# Side-chain changes in an antibody against a Paenibacillus BC1872 family protein

The target is a BC1872 family protein from an unclassified Paenibacillus.

Target sequence: MTQTALTREQVLAMEPGQELDALVAQHVMGWHKGDPWGGAYWVDSDKCLRYEILVFKPSLHINIAWGVGEWFAETGIRGRYAKRLKEVILANKGECSTFDMVHASPADRCKAALLAVLDL

Starting antibody Fv, with heavy (HC) and light (LC) chains each numbered sequentially: VH: EVQLVESGGGLVQPGGSLRLSCAASGFTFLEHSMHWVRQAPGKGLEWVAVIFAYSGNTAYADSVKGRFTISADTSKNTAYLQMNSLRAEDTAVYYCARDLGFDPLIFGYWGQGTLVTVSS VL: DIQMTQSPSSLSASVGDRVTITCRASQDIKNYLAWYQQKPGKAPKLLIYSASTLQSGVPSRFSGSGSGTDFTLTISSLQPEDFATYYCQQRSTYGPTFGQGTKVEIK

In silico complex, binder last:
Amino acid sequence: MTQTALTREQVLAMEPGQELDALVAQHVMGWHKGDPWGGAYWVDSDKCLRYEILVFKPSLHINIAWGVGEWFAETGIRGRYAKRLKEVILANKGECSTFDMVHASPADRCKAALLAVLDL
Amino acid sequence: EVQLVESGGGLVQPGGSLRLSCAASGFTFLEHSMHWVRQAPGKGLEWVAVIFAYSGNTAYADSVKGRFTISADTSKNTAYLQMNSLRAEDTAVYYCARDLGFDPLIFGYWGQGTLVTVSS
Amino acid sequence: DIQMTQSPSSLSASVGDRVTITCRASQDIKNYLAWYQQKPGKAPKLLIYSASTLQSGVPSRFSGSGSGTDFTLTISSLQPEDFATYYCQQRSTYGPTFGQGTKVEIK
Repeated sequence: MTQTALTREQVLAMEPGQELDALVAQHVMGWHKGDPWGGAYWVDSDKCLRYEILVFKPSLHINIAWGVGEWFAETGIRGRYAKRLKEVILANKGECSTFDMVHASPADRCKAALLAVLDL
Repeated sequence: EVQLVESGGGLVQPGGSLRLSCAASGFTFLEHSMHWVRQAPGKGLEWVAVIFAYSGNTAYADSVKGRFTISADTSKNTAYLQMNSLRAEDTAVYYCARDLGFDPLIFGYWGQGTLVTVSS
Repeated sequence: DIQMTQSPSSLSASVGDRVTITCRASQDIKNYLAWYQQKPGKAPKLLIYSASTLQSGVPSRFSGSGSGTDFTLTISSLQPEDFATYYCQQRSTYGPTFGQGTKVEIK
């Protein structure tokens, strides 16, 4: 069986929630699940505790989604992130103004981040 | 604004017990971890314990494991430290601290501290 | 446990001086380091996290650098209100640990 690769269409169709949040943690933040203190945590590649899984909800909370977006400030793909955000908003609303970009939902920001990192 | 107010410190004999409280306000308690950090007179800082408010998960420094219990009452936005089998080396100012949110092991906000003196 | 060793234990400096405090970890902690300021009788205050990121509201004269095992806190132009004890703290493993502190005194 081929491993299921994420497609652009699958990302665009996702609902806000745990599945989208987990994809952001794994693909955008580079975290994986870990159990350093007998709980369920996102840990980084150095096995350092980064976030409690049940509290990391970038698709639902704008402050967390904003923090995900800030990651791109130090990358060579910030322009790709901005382009994908516009595309996500266009897909949802049929138009995308500067206002729409500034006020993009947490979920749209998460989708944009995934599309950007995965180059979809 | 974030506020953390400790109470419950005092003088206690070796082998005794004491319960500290940390009343929190100005933030969403369930989104954060709460910590106790202590400072012996004239000495440096020592992390003691953590509770993750949402899950109830806890962890302890080896020096207090088995003797201290951290807990929280989320309906009151209050963390507690139950200290049993107290020893002279537990004498310290005990600070309550809240995480930065995106990093659960960086202490962004601190209370004023409460003094615990263990003396025969 | 990861031991954090600060240097110097204390220093005296004049207002306007550039002050440098170092912190050494007993093993590689990447950039998982924070700096705190503590004034007498007060709780610690977070200055810097992730080795070099300034906490909101902290004056720009404070900066942090380093990675791996060697880290530096710099005050570019010491002010009277910077008289305090400074602590580094690692968070690369489960149990965070602090350095022993560096006391900065004004000459």

All structures and outcomes below were computed with a structural model and remain unverified by experiment.

## 1. LC K30G

The LC K30G mutation in CDR-L1 reduced predicted binding. Lys30 had rested against target Asp46 and formed a salt bridge with it, and glycine can do neither. The mutant could not be placed reliably on the target, and the starting sequence remained the parent.

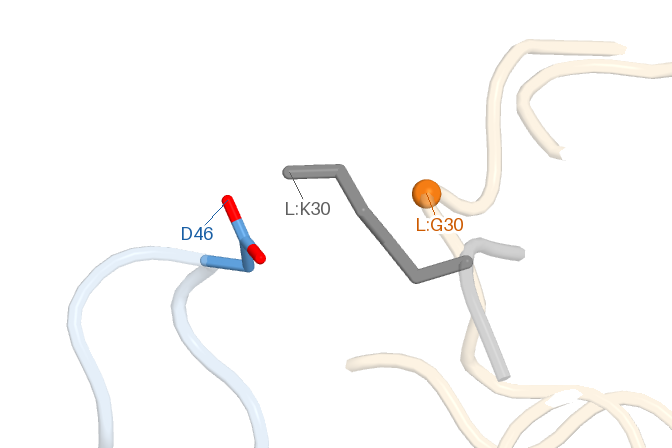
LC K30G near target Asp46, with the old side chain in gray, the new one in orange and target residues in blue. The close-ups each come from a single predicted structure, whose polar contacts are dashed; only those that persist from model to model count as bonds in the text.

## 2. LC Y94K

With LC Y94K in CDR-L3, predicted binding was essentially unchanged. Tyr94 had lain against target Pro36 and Trp37, whereas lysine made no lasting contact. The ring therefore appeared dispensable, but the mutation was not adopted.

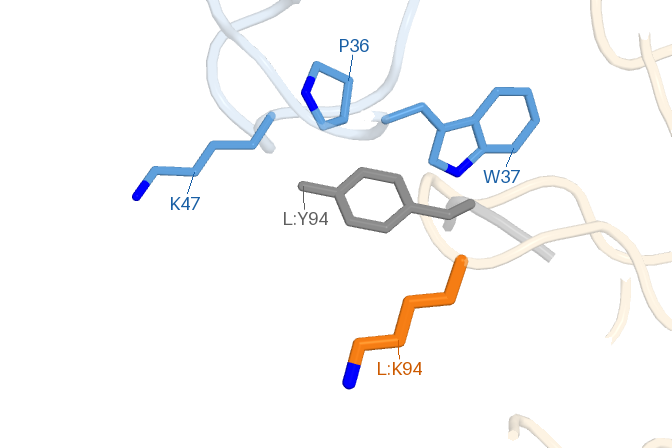
LC Y94K with target Pro36, Trp37 and Lys47.

## 3. HC N57F

HC N57F in CDR-H2 ranked far lower than the parent sequence and was discarded. Asn57 had formed a hydrogen bond to target Tyr41. Phenylalanine is bulkier and lacks a polar group, which may explain why no dependable binding mode was found.

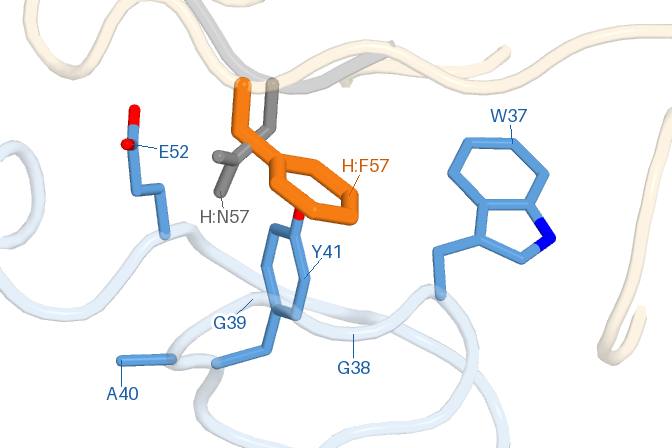
HC N57F with target Trp37 through Tyr41 and Glu52.

## 4. LC Y32I

Computed binding went down with LC Y32I in CDR-L1, so tyrosine stayed. Tyr32 had hydrogen-bonded to target Asp44 and Asp46 while contacting Asp46, Cys48 and Arg50. Isoleucine retained only Cys48, suggesting that a nonpolar side chain could not serve this acidic loop.

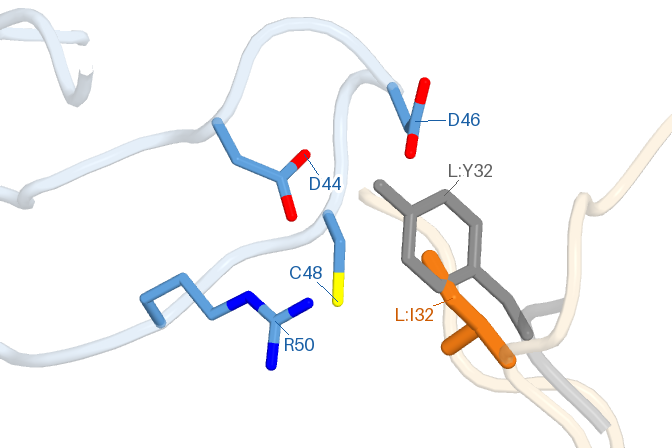
LC Y32I with target Asp44, Asp46, Cys48 and Arg50.

## 5. HC F52L

The CDR-H2 mutation HC F52L was predicted to impair binding severely and was rejected. Phe52 had nestled among target Trp37, Tyr41, Leu49 and Glu52. The leucine mutant had no reliable placement, so hydrophobicity without the broad aromatic face was probably insufficient.

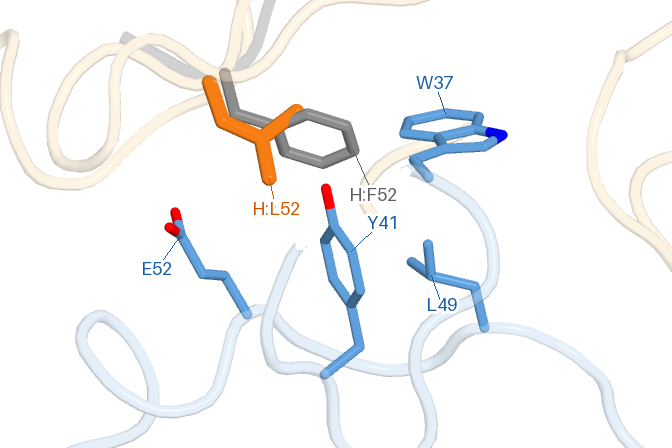
HC F52L with target Trp37, Tyr41, Leu49 and Glu52.

## 6. LC Y94R

LC Y94R improved predicted binding, and this mutant became the parent sequence. Arginine gave up the tyrosine's contacts with target Pro36 and Trp37 and formed no persistent ones of its own. Elsewhere, HC Glu31 gained contact with target Val55, and HC Phe102 with target Phe56 and Val68. The benefit may have been indirect, but the local contacts did not explain why arginine differed from lysine.

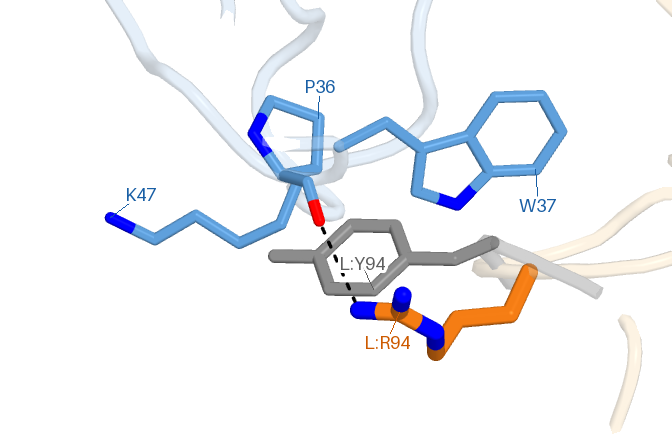
LC Y94R with target Pro36, Trp37 and Lys47.

## 7. HC E31D

HC E31D in CDR-H1 ranked lower and was not retained. Glu31 had leaned on target Val55 and hydrogen-bonded to target Asn63. Aspartate, one methylene group shorter, only grazed Val55 and lost the hydrogen bond. Because the charge was the same, reach was the likely problem.

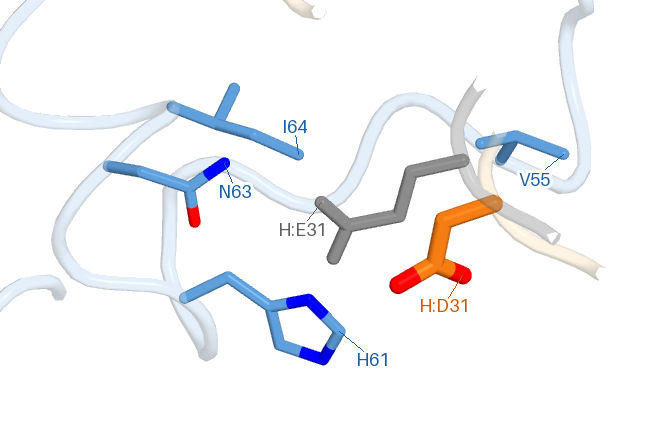
HC E31D with target Val55, His61, Asn63 and Ile64.

## 8. LC Y32L

Predicted binding fell sharply with LC Y32L, leaving the parent sequence in place. Like isoleucine, leucine touched target Cys48 but lost the tyrosine's hydrogen bonds to Asp44 and Asp46. The salt bridge between HC Asp103 and target Arg50 also disappeared. Both aliphatic mutants pointed to a need for the long, hydroxyl-tipped ring.

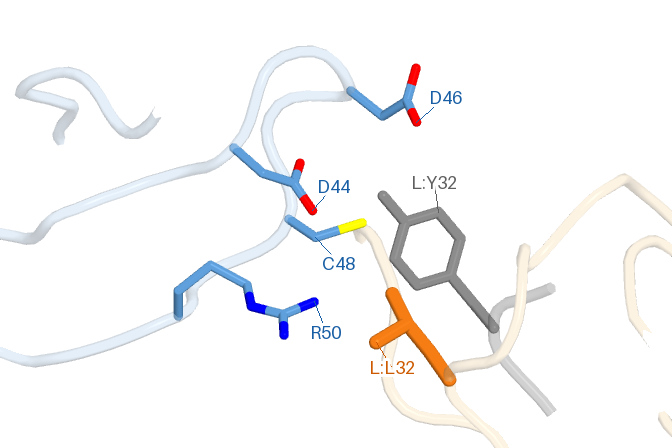
LC Y32L with target Asp44, Asp46, Cys48 and Arg50.

## 9. HC D103Y

HC D103Y in CDR-H3 greatly reduced predicted binding and was dropped. Asp103 had formed a salt bridge with target Arg50. Tyrosine lay against the same arginine but could not balance its charge, and HC Glu31 lost contact with target Val55. Packing was apparently a poor substitute for the ion pair.

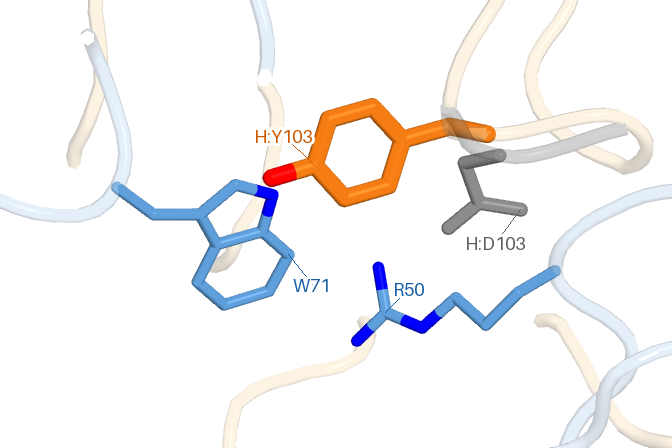
HC D103Y with target Arg50 and Trp71.

## 10. HC A59K

Computed binding went up with HC A59K in CDR-H2, which was carried forward. Both alanine and lysine contacted target Trp37, while HC Phe52 lost its contact with target Leu49 in the mutant. Lysine can cover more of an indole ring and offer it a positive charge, although the contacts alone did not establish this as the cause.

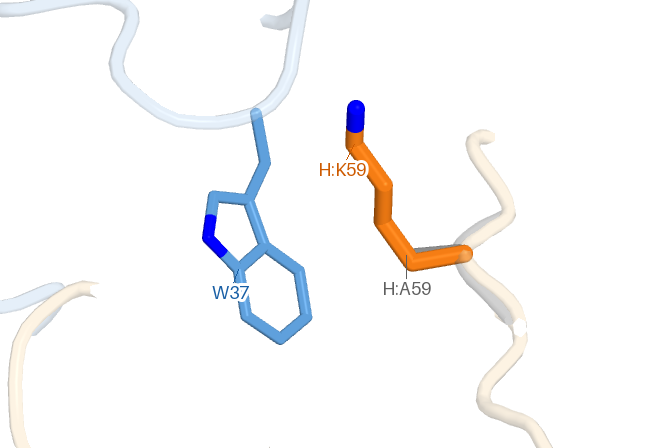
HC A59K beside target Trp37.

## 11. HC N57D

The HC N57D mutant ranked far below the parent sequence and was set aside. Asn57 had hydrogen-bonded to target Tyr41 and the backbone of Trp37, whereas aspartate merely brushed Gly38.

The antibody also shifted. HC Phe52 left target Glu52, and HC Glu31 and Tyr54 left target Val55. New interactions, including a salt bridge from HC Glu31 to target Lys57, did not compensate. Aspartate and phenylalanine both lack the amide's hydrogen-bond donor, a plausible common cause of their poor results.

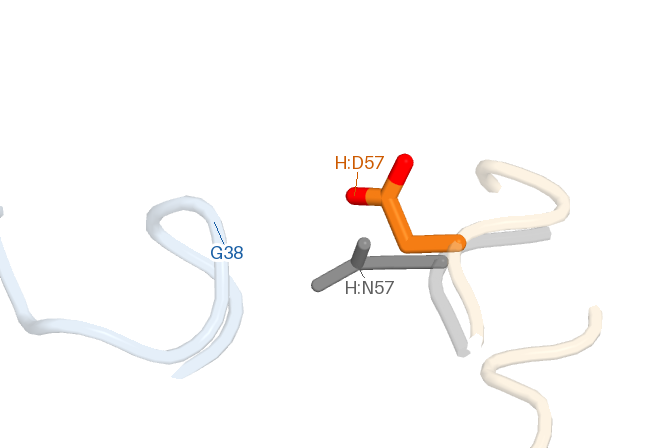
HC N57D near target Gly38, with the old binder superimposed on the new pose.

## 12. HC F52V

HC F52V caused a large drop in computed binding and was not kept. Valine contacted target Ala40 in place of Trp37, Tyr41 and Glu52. The antibody moved, with HC Ser55 losing its hydrogen bond to target Glu52 and HC Glu31 and Tyr54 losing target Val55. Together with the leucine mutant, this suggested that the phenyl ring helped seat the antibody.

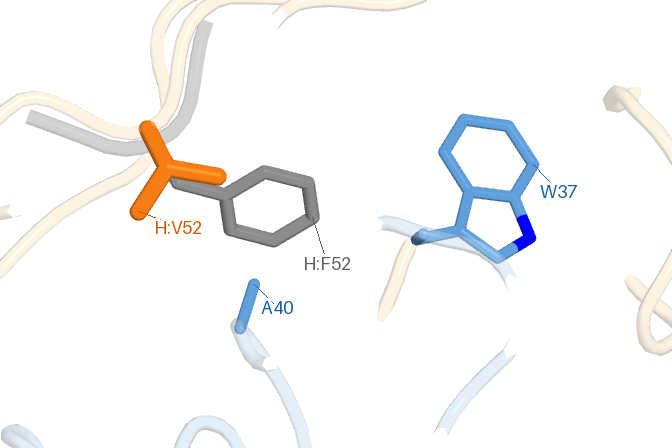
HC F52V with target Trp37 and Ala40, with the old binder superimposed on the new pose.

## 13. HC F102L/LC G95E

The double mutant HC F102L/LC G95E was predicted to bind far more weakly, and neither mutation was adopted. In CDR-H3, Phe102 had occupied a hydrophobic pocket lined by target Met29, Trp31, Tyr51, Phe56, Ile64, Gly67 and Val68, with its backbone hydrogen-bonded to Arg50. Leucine only skimmed Arg50 and Tyr51.

In CDR-L3, glutamate made as little contact with target Trp37 as glycine had, and neighboring LC Thr93 lost its backbone hydrogen bond to Trp37. The vacated pocket was the likelier cause, but the mutations were not tested separately.

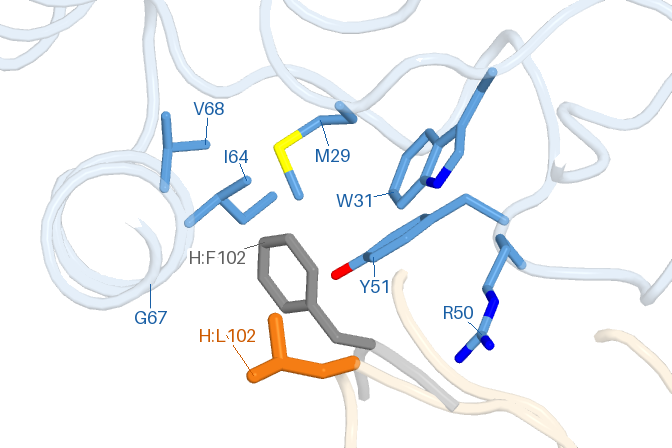
HC F102L with target Met29, Trp31, Arg50, Tyr51, Ile64, Gly67 and Val68.

## 14. HC E31Q

HC E31Q was predicted to improve binding and entered the parent sequence. Glu31 had contacted target Val55 and, in the current parent, hydrogen-bonded to target His61. Glutamine kept Val55 and bonded to Asn63 instead. Unlike aspartate, it preserved the side chain's length, and its neutral amide, able to both donate and accept hydrogen bonds, may have suited this partly nonpolar site.

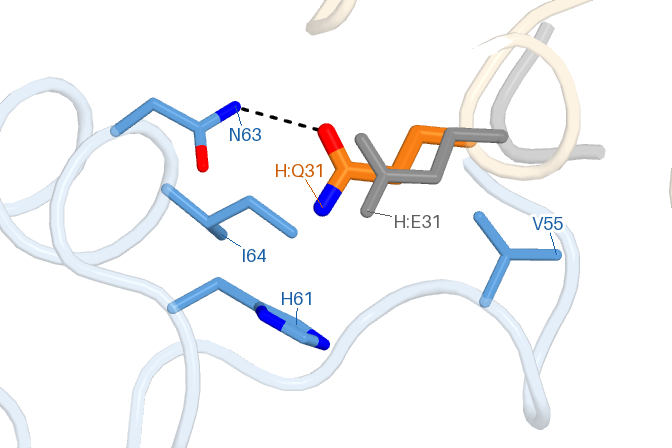
HC E31Q with target Val55, His61, Asn63 and Ile64.

## 15. HC G101L/LC G95Y

HC G101L/LC G95Y ranked higher, and both mutations were carried forward. In CDR-H3, Gly101 had scarcely reached target Arg50 and Tyr51, whereas leucine packed against Tyr51 and Ile64 at the edge of the hydrophobic pocket. In CDR-L3, tyrosine turned a glancing contact with target Trp37 into firm packing.

HC Tyr54 and Ser55 also gained backbone hydrogen bonds to target Glu52. Both larger side chains plausibly filled unused space, but their individual contributions could not be separated.

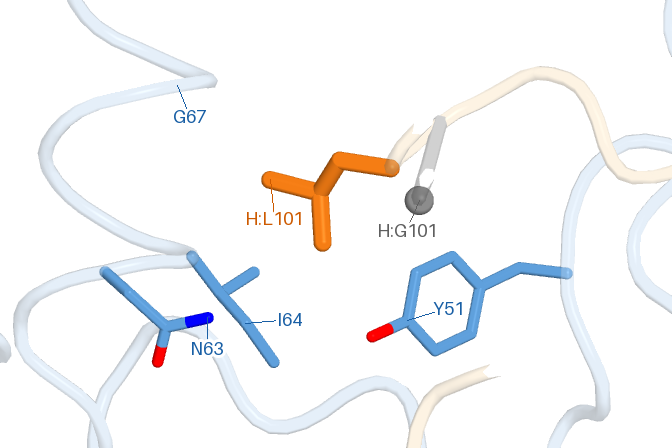
HC G101L with target Tyr51, Asn63, Ile64 and Gly67.

## 16. HC P104S

Predicted binding was reduced by HC P104S in CDR-H3, so proline was retained. Pro104 had rested on target Leu49 and Arg50, and serine traded this packing for a hydrogen bond to the Arg50 backbone. HC Gln31 gained a backbone hydrogen bond to target Tyr51, but HC Tyr54 and Ser55 lost theirs to Glu52. Proline's nonpolar ring and rigidity probably outweighed the new bonds.

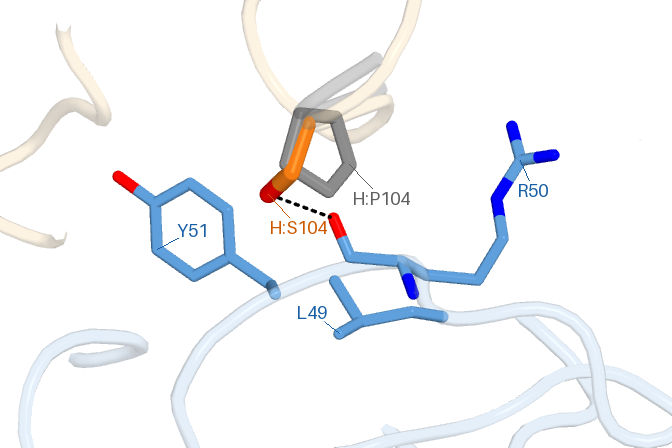
HC P104S with target Leu49, Arg50 and Tyr51.

## 17. HC K59A/LC R91H

Computed binding went down steeply with HC K59A/LC R91H, and the parent sequence was kept. HC Lys59 had lain on target Trp37, and LC Arg91 in CDR-L3 had hydrogen-bonded to the backbone of target Leu49. Neither replacement maintained contact with the target. Other losses included the backbone hydrogen bond from HC Tyr54 to target Glu52.

Undoing the favorable A59K mutation probably contributed, and histidine may have been too short to replace arginine, but the share of each remained unknown.

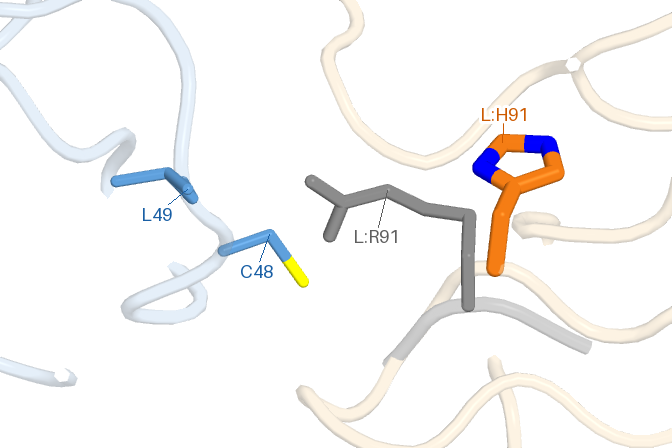
LC R91H with target Cys48 and Leu49.

## The resulting design and the target's preferences

The best design was mutant 15, which carried HC E31Q/A59K/G101L and LC Y94R/G95Y. It ranked far higher than the starting antibody, and its interface was predicted with confidence.

Final sequence: VH: EVQLVESGGGLVQPGGSLRLSCAASGFTFLQHSMHWVRQAPGKGLEWVAVIFAYSGNTKYADSVKGRFTISADTSKNTAYLQMNSLRAEDTAVYYCARDLLFDPLIFGYWGQGTLVTVSS VL: DIQMTQSPSSLSASVGDRVTITCRASQDIKNYLAWYQQKPGKAPKLLIYSASTLQSGVPSRFSGSGSGTDFTLTISSLQPEDFATYYCQQRSTRYPTFGQGTKVEIK

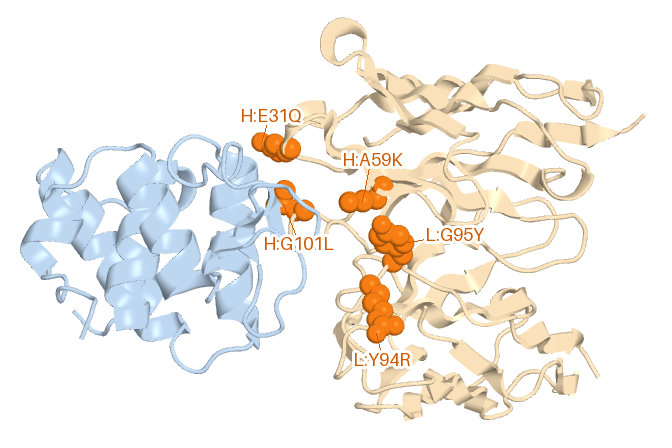
The whole final complex, with the target in pale blue, the binder in pale orange and side chains that differ from the start as orange spheres.

The predictions favored aromatic anchors at HC Phe52, against target Trp37 and Tyr41, and probably at HC Phe102, in the hydrophobic pocket. Around these they favored fuller packing, with HC Pro104 on target Leu49 and Arg50, HC Lys59 on target Trp37, and the jointly tested HC Leu101 and LC Tyr95 on the pocket edge and Trp37, respectively.

Polar sites called for matched length and chemistry: HC Asn57 for target Tyr41, HC Gln31 for target Asn63, HC Asp103 for target Arg50, and LC Tyr32 and Lys30 for the acidic loop bearing target Asp44 and Asp46. Arginine was preferred at LC 94 despite making no stable contact, and tentatively at LC 91 for the target Leu49 backbone.

The predictions argued against replacing the key aromatic rings with aliphatic groups, shortening side chains that reached polar partners, removing salt bridges to target Asp46 or Arg50, and placing bulk or negative charge at HC 57.